The target is FlbT, a repressor of flagellar biosynthesis from the Methylobacteriaceae. The sequence used here may be one domain of the protein.

Target sequence: MSKSNHTKAFIRKGEVFFLNGALIRAHDSVNVEIMISDTFLLPSQIVSEDTAVSHLKKAYYFIQQMLIEPGFRNQWQNRLDDSLTSLPTETKNIIQEAVKANELQKLLSMIRHETKVDARPLN

Starting nanobody: EVQLVESGGGLVQPGGSLTLSCAASGFTVSSYSMAWYRQAPGKKRELVAFILTDGVAMYMDSVKGRFTISRDNAKNSVYLQMNSLRAEDTAVYYCAARKSIHSAYSWGQGTLVTVSS

The predicted pose of the binder on its target:
Amino acid sequence: MSKSNHTKAFIRKGEVFFLNGALIRAHDSVNVEIMISDTFLLPSQIVSEDTAVSHLKKAYYFIQQMLIEPGFRNQWQNRLDDSLTSLPTETKNIIQEAVKANELQKLLSMIRHETKVDARPLN
Amino acid sequence: EVQLVESGGGLVQPGGSLTLSCAASGFTVSSYSMAWYRQAPGKKRELVAFILTDGVAMYMDSVKGRFTISRDNAKNSVYLQMNSLRAEDTAVYYCAARKSIHSAYSWGQGTLVTVSS
Repeated sequence: MSKSNHTKAFIRKGEVFFLNGALIRAHDSVNVEIMISDTFLLPSQIVSEDTAVSHLKKAYYFIQQMLIEPGFRNQWQNRLDDSLTSLPTETKNIIQEAVKANELQKLLSMIRHETKVDARPLN
Repeated sequence: EVQLVESGGGLVQPGGSLTLSCAASGFTVSSYSMAWYRQAPGKKRELVAFILTDGVAMYMDSVKGRFTISRDNAKNSVYLQMNSLRAEDTAVYYCAARKSIHSAYSWGQGTLVTVSS
């Protein structure tokens, strides 16, 4: 992977981000540089339960919660598995293998890319 | 402003029961996942139970079958029914609104549950 080992971001007042097991709220706008970390979600990469309406966004949300709340992983996995039943078998298998391999951040990145390509939301 | 006020804590013997209440203002409890956390002396705050917007409840393993989270939309409140209490359940209990996965919580003072013989 040729990605940089650090990430620069502007976090707006009131926004929340995830870094190495912590959810952090910015009380003032701040520029940050994440120098070294494999485990983070910027505010734009965090999906809320109420905005996760498509099957793939629901899966994203459940995978995200496995990352953020690992003590509830089995219960989040049950919700994920239920949400995957309506996806093509190949997509389901890809997601399940990545979860089994504990590649949650990479999986979330892959799904974000797929969600941008599939911009036709269903409600 | 979002406010959450916990109540119902107290001293109870092992095997006893308590109901914790969480009155919410500034938002509608049915619009967000609602959660109970607890913090015992000298320990990290831990997520105990939560109820999703679709009504599905989730519990940490050590409280499954003993605790029940519920929501009353008419009273804009969330409850934690705690049965078969054990000494290890002794903690300050905090209610939280999970507006997304952002967990933004104004935890007030919490409500103390002490399980002791």

The site is mostly helix and loop, bordered by strands. The nanobody's CDR2 lies against FlbT Glu49, Phe72, Gln75, Trp76 and Arg79, while CDR3 reaches FlbT Ile46 and Glu69. Target residues are always marked as such, and all others belong to the nanobody. Numbering runs sequentially along each chain and follows no antibody scheme.

All structures and outcomes here come from prediction, not from an assay. Each design mutates the running best, initially the starting nanobody, and replaces it only if predicted to bind better.

## Design 1: positions 58 and 101

Met58 to Gly is paired with Ile101 to Pro. Met58, in CDR2, rests against FlbT Phe72, Gln75, Trp76 and Arg79, and Ile101, in CDR3, against FlbT Ile46. Applied to the running best, the pair strongly disfavors predicted binding, and no reliable pose emerges. Glycine removes a broad contact surface and proline restricts the backbone, so either could be responsible.

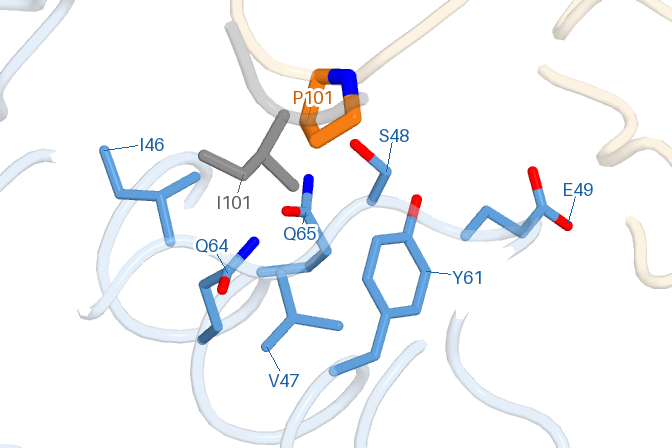
Ile101 to Pro near FlbT Ile46 and Glu49, with the old side chain gray, the new one orange and target residues blue. Throughout, dashed lines are the polar contacts of just the one model drawn; the text goes by what most predictions agree on, which may be fewer bonds.

## Design 2: positions 56 and 59

The CDR2 mutations are Val56 to Tyr and Tyr59 to Asp. Val56 touches FlbT Arg79, and Tyr59 makes a backbone hydrogen bond to FlbT Gln75. Together they seem to diminish predicted affinity greatly. The pose is uncertain, but a bulky ring or a new charge may fit poorly against this helix.

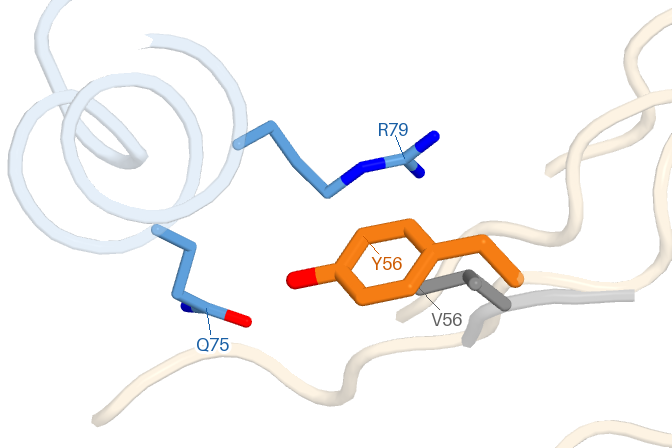
Val56 to Tyr, overlaid on the earlier pose, with FlbT Gln75 and Arg79.

## Design 3: position 103

Ser103 to Asp changes a CDR3 residue that only grazes FlbT Arg25. This variant is predicted to bind worse. An acid near arginine might seem attractive, but without a dependable pose the contacts cannot explain the loss.

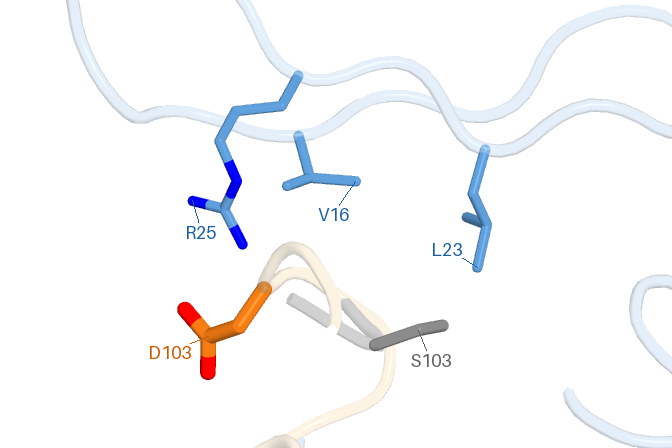
Ser103 to Asp, overlaid on the earlier pose, with FlbT Val16, Leu23 and Arg25.

## Design 4: positions 102 and 103

His102 to Tyr accompanies Ser103 to Ala in CDR3. The histidine leans on FlbT Ile46, and the serine brushes FlbT Arg25. The pair pushes predicted binding sharply downward and leaves the pose unresolved. Tyrosine may be too bulky here, although its effect is not isolated.

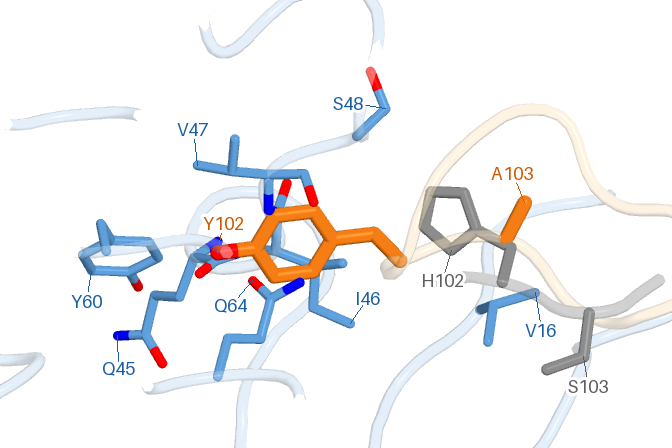
His102 to Tyr and Ser103 to Ala, overlaid on the earlier pose, near FlbT Val16 and Ile46.

## Design 5: positions 52 and 102

Leu52 to Pro is combined with His102 to Lys. Leu52, in CDR2, contacts FlbT Glu49 and Trp76, while His102 contacts FlbT Ile46. Applied to the running best, the pair favors predicted binding, and both mutations are carried forward.

Pro52 gives up the leucine's contacts and only skims FlbT Arg79. Lys102 lies along FlbT Val16 and Ile46 and hydrogen bonds to the target backbone at Pro43 and Ile46. Lysine plausibly suits this spot because its hydrocarbon stem covers nonpolar side chains while its amine reaches carbonyl oxygens. Proline may also contribute by stiffening CDR2.

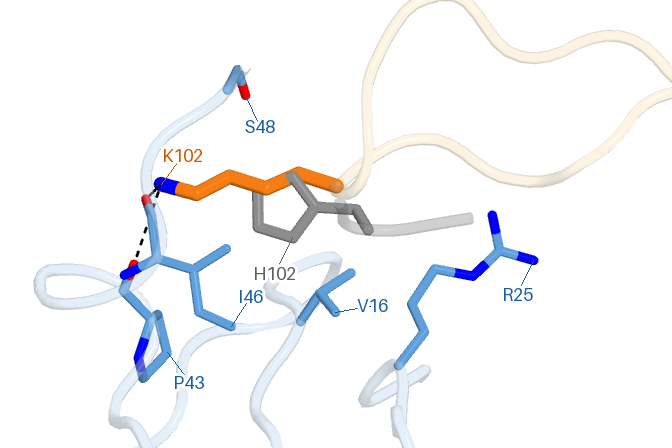
His102 to Lys with FlbT Val16, Pro43 and Ile46.

## Design 6: position 102

Lys102 to Arg keeps the positive charge beside FlbT Val16, Pro43 and Ile46. It seems to diminish predicted affinity. Arginine retains the bonds to the target backbone, bonds to it at Ala119 as well and touches FlbT Pro121, but no longer packs against FlbT Val16 and Ile46. That nonpolar contact may matter more than extra hydrogen bonding.

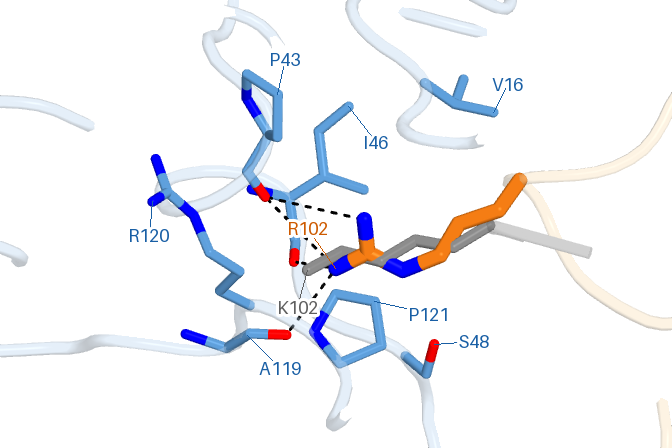
Lys102 to Arg with FlbT Val16, Ile46, Ala119 and Pro121.

## Design 7: positions 101 and 103

Ile101 to Val is paired with Ser103 to Asp. In the running best, Ile101 touches FlbT Leu23 and Ser103 has no consistent partner. This variant is predicted to bind better and becomes the running best.

Val101 makes a backbone hydrogen bond to FlbT Glu49, and Asp103 grazes FlbT Arg25. The smaller valine may let the loop settle closer. Asp103 alone is unfavorable in design 3, but its neighbors now differ, so its share is unclear.

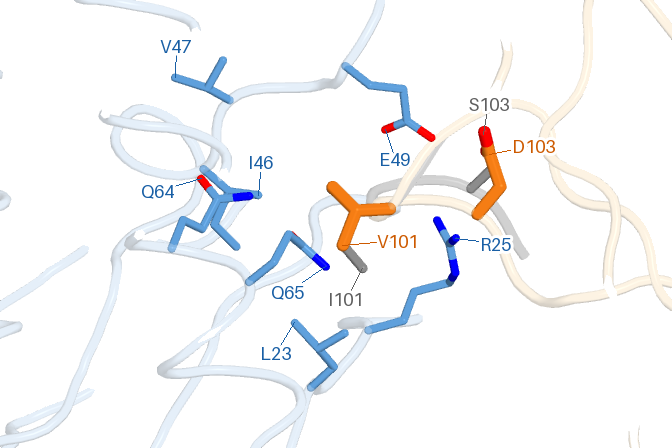
Ile101 to Val and Ser103 to Asp with FlbT Leu23, Arg25 and Glu49.

## Design 8: positions 58 and 102

Met58 to Pro comes with Lys102 to Tyr. Met58 covers the patch around FlbT Trp76. Lys102 engages FlbT Val16, Pro43 and Ile46, and now also makes a backbone hydrogen bond to FlbT Arg25. The pair drives computed binding far downward, with no trustworthy pose. Disturbing two well-connected positions at once is a likely cause.

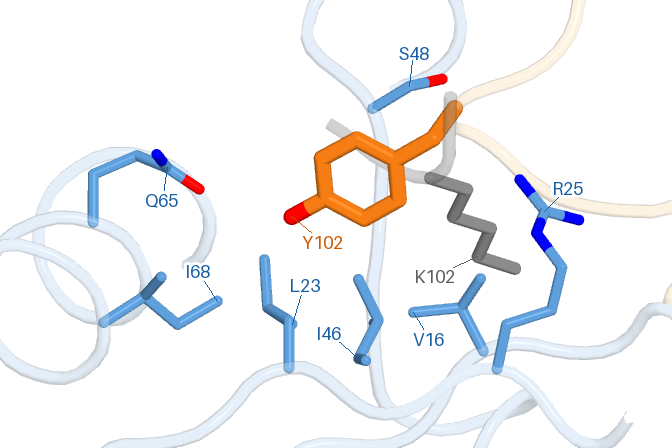
Lys102 to Tyr with FlbT Val16, Arg25 and Ile46.

## Design 9: positions 58 and 102

Met58 to Ile and Lys102 to Met alter the same contacts with nonpolar side chains. Applied to the running best, they strongly disfavor predicted binding, and the pose is indeterminate. Methionine mimics lysine's stem but lacks its amine, while branched isoleucine may not spread across the target as Met58 does. Either could account for the loss.

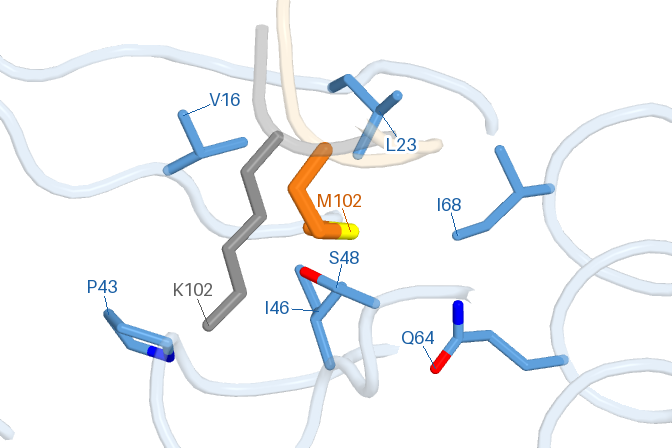
Lys102 to Met, overlaid on the earlier pose, with FlbT Val16, Pro43 and Ile46.

## Design 10: position 100

Ser100 to Thr changes a CDR3 residue in faint contact with FlbT Ser48 and Glu49. It seems to enhance predicted affinity and is carried forward. Thr100 sits against FlbT Ser48, so the added methyl group probably fills a small gap while preserving the hydroxyl.

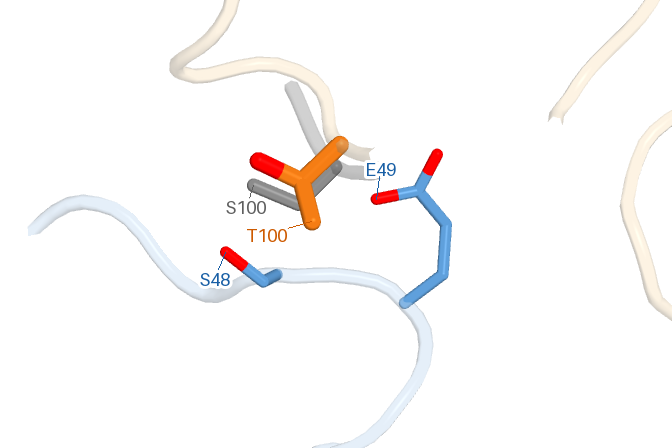
Ser100 to Thr with FlbT Ser48 and Glu49.

## Design 11: position 102

Lys102 to Tyr, now on its own, replaces the partner of FlbT Val16, Pro43 and Ile46. The variant is predicted to bind far worse and cannot be placed reliably. A rigid ring probably cannot follow lysine's path to the target backbone.

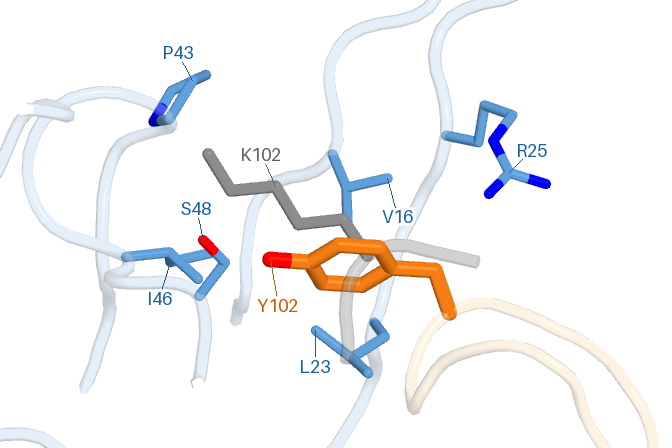
Lys102 to Tyr with FlbT Val16, Pro43 and Ile46.

## Design 12: positions 52 and 56

Pro52 to Glu and Val56 to Asp put acids near FlbT Arg79, which the proline skims and the valine rests against. They push predicted binding steeply downward, even though Glu52 forms a salt bridge with that arginine and Asp56 still touches it. Asp54 already pairs with FlbT Arg79, so the added acids may repel their neighbors and shed water for little return.

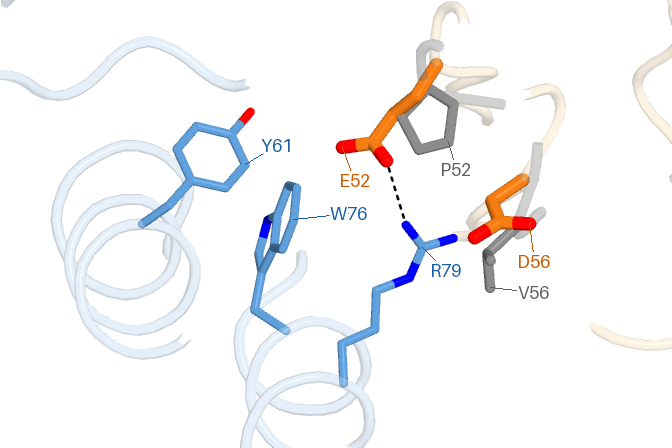
Pro52 to Glu and Val56 to Asp with FlbT Tyr61, Trp76 and Arg79.

## Design 13: positions 33 and 102

Ser33 to Thr joins Lys102 to Tyr. Ser33, in CDR1, hydrogen bonds to FlbT Glu49, and Lys102 meets FlbT Val16, Pro43 and Ile46. Applied to the running best, the pair heavily disfavors predicted binding and gives no clear pose. Tyr102 alone suffices for a large loss, so little can be inferred about Thr33.

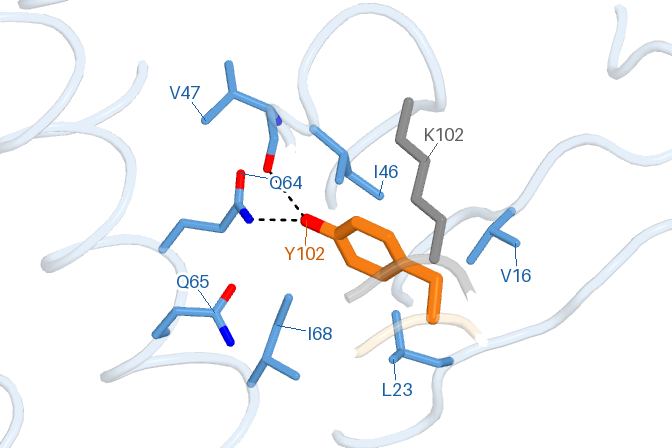
Lys102 to Tyr with FlbT Val16, Leu23 and Ile46.

## Design 14: positions 101 and 104

The CDR3 mutations are Val101 to Gly and Ala104 to Phe. Val101 bonds through its backbone to FlbT Glu49, and Ala104 brushes FlbT Arg25. The pair seems to diminish predicted affinity greatly.

Gly101 loses that bond, and Phe104 gains no firmer contact. Lys99 finds a salt bridge to FlbT Asp50, and Thr100 trades packing for backbone hydrogen bonds, but Met60 leaves FlbT Phe72 and Lys102 leaves FlbT Val16. The new polar contacts apparently fail to repay the lost packing.

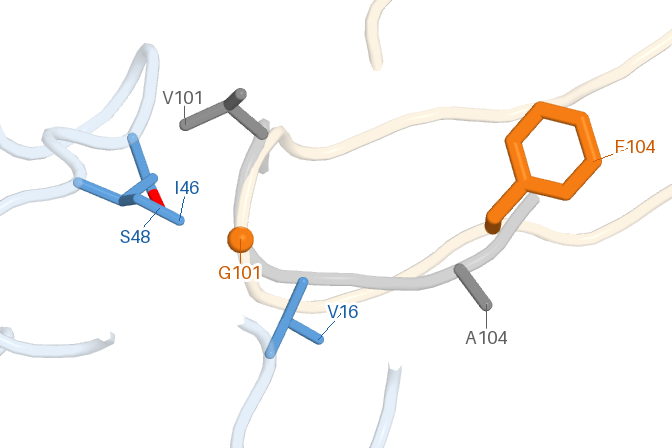
Val101 to Gly and Ala104 to Phe, with the old binder overlaid on the new pose, near FlbT Val16, Ile46 and Ser48.

## Design 15: positions 99 and 102

Lys99 to Asn accompanies Lys102 to Arg in CDR3. Lys99 grazes FlbT Glu49, while Lys102 engages FlbT Val16, Pro43 and Ile46. This variant is predicted to bind far worse.

The nanobody shifts, leaving Asn99 just touching FlbT Ser48 and Arg102 just touching FlbT Arg25. Thr53 and Val56 gain backbone hydrogen bonds, but Thr100 and Val101 lose their holds on FlbT Ser48 and Glu49. The loosening of CDR3 probably explains the decline.

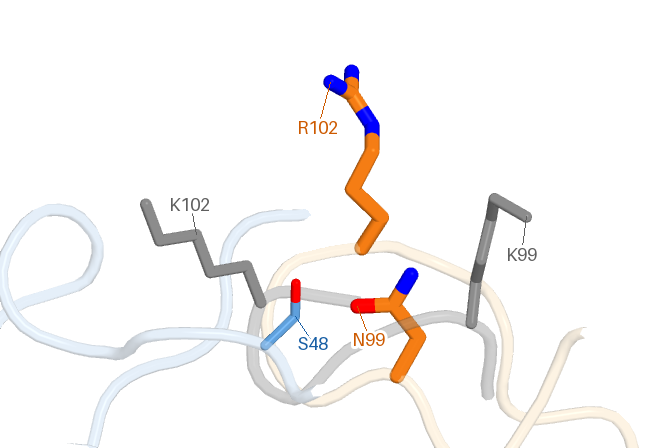
Lys99 to Asn and Lys102 to Arg, with the old binder overlaid on the new pose, near FlbT Ser48.

## Design 16: positions 52 and 100

Pro52 to Asp is paired with Thr100 to Asp. The proline skims FlbT Arg79, and the threonine rests on FlbT Ser48. The pair sends computed binding sharply downward, with no settled pose. Repulsion from FlbT Glu49 is one possible reason.

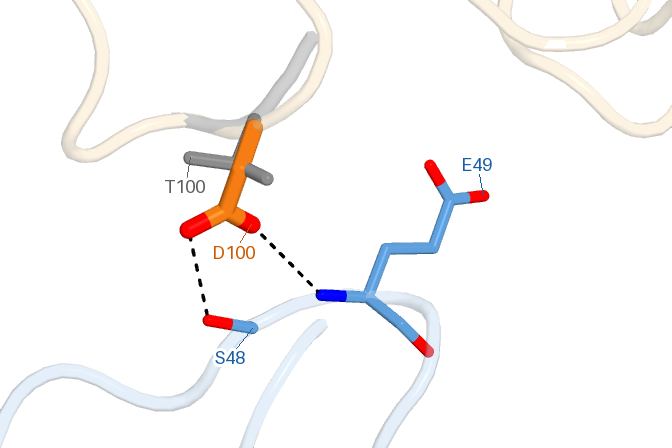
Thr100 to Asp with FlbT Ser48 and Glu49.

## Design 17: positions 101 and 102

Val101 to Lys and Lys102 to Phe move the positive charge by one position. Val101 bonds to FlbT Glu49, and Lys102 meets FlbT Val16, Pro43 and Ile46. Applied to the running best, the pair strongly disfavors predicted binding and leaves the pose uncertain. Phenylalanine's ring cannot donate lysine's hydrogen bonds, and the relocated lysine apparently does not compensate.

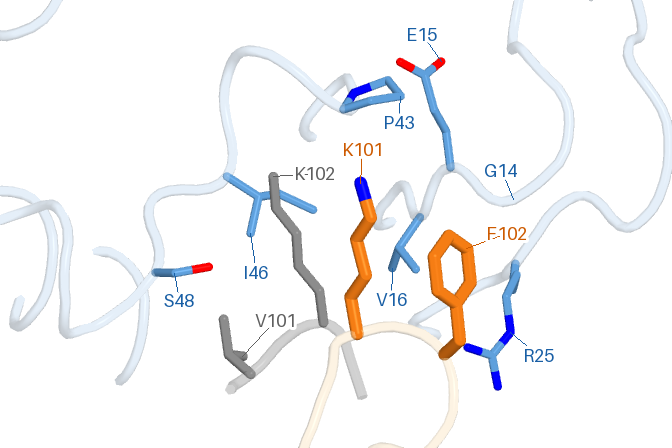
Val101 to Lys and Lys102 to Phe, overlaid on the earlier pose, with FlbT Val16, Pro43 and Ile46.

## Design 18: position 101

Val101 to Ala shortens the residue whose backbone bonds to FlbT Glu49. It seems to diminish predicted affinity severely, and no reliable pose remains. Alanine could make the same bond, so that contact does not explain the result. Valine's branching may help hold the loop in shape.

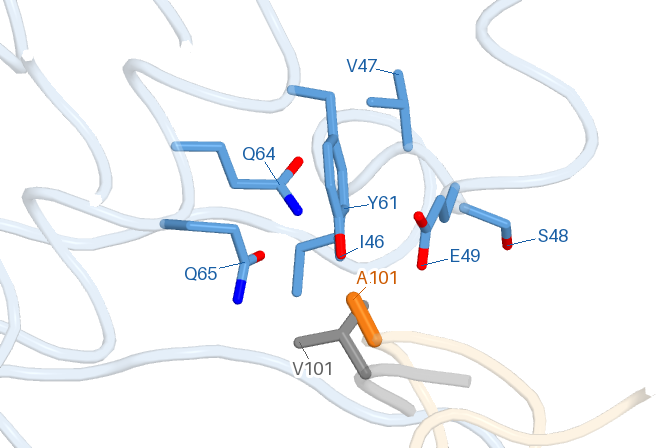
Val101 to Ala with FlbT Ile46, Ser48 and Glu49.

## The overall best

Design 10 is the overall best, carrying Leu52 to Pro, Ser100 to Thr, Ile101 to Val, His102 to Lys and Ser103 to Asp. It is predicted to bind far better than the starting nanobody, with moderate confidence in the modelled interface.

Final sequence: EVQLVESGGGLVQPGGSLTLSCAASGFTVSSYSMAWYRQAPGKKRELVAFIPTDGVAMYMDSVKGRFTISRDNAKNSVYLQMNSLRAEDTAVYYCAARKTVKDAYSWGQGTLVTVSS

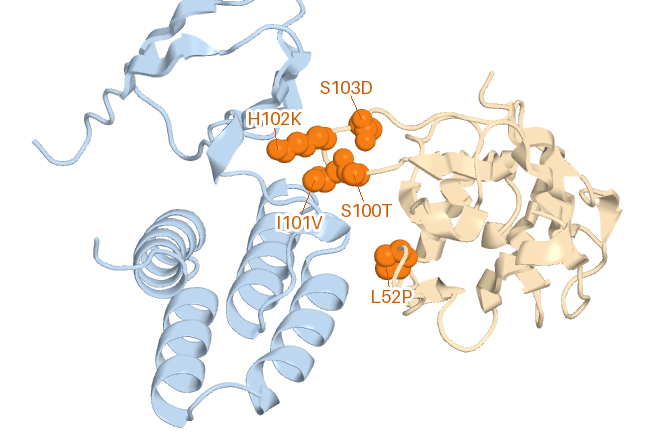
The final complex, with FlbT pale blue, the nanobody pale orange and the side chains that differ from the start as orange spheres.

The predictions favor a binder that holds two patches of FlbT. At the first, Met58, Phe50, Val56 and framework residues Leu47 and Met60 supply nonpolar surface around FlbT Phe72, Trp76 and Arg79. Polar contacts surround them: Asp54 with FlbT Arg79, Arg98 with FlbT Glu69, Ser33 with FlbT Glu49, and the Tyr59 backbone with FlbT Gln75.

At the second, CDR3 follows the target from Pro43 to Glu49. Here the predictions favor small branched side chains, threonine at 100 and valine at 101, followed by a lysine at 102 that combines nonpolar packing with hydrogen bonds to the target backbone. They argue against tyrosine or arginine at 102 and against shrinking Val101. On the weaker evidence of paired mutations, they also discourage replacing Met58, placing a purely nonpolar residue at 102, and adding acids to CDR2 or position 100.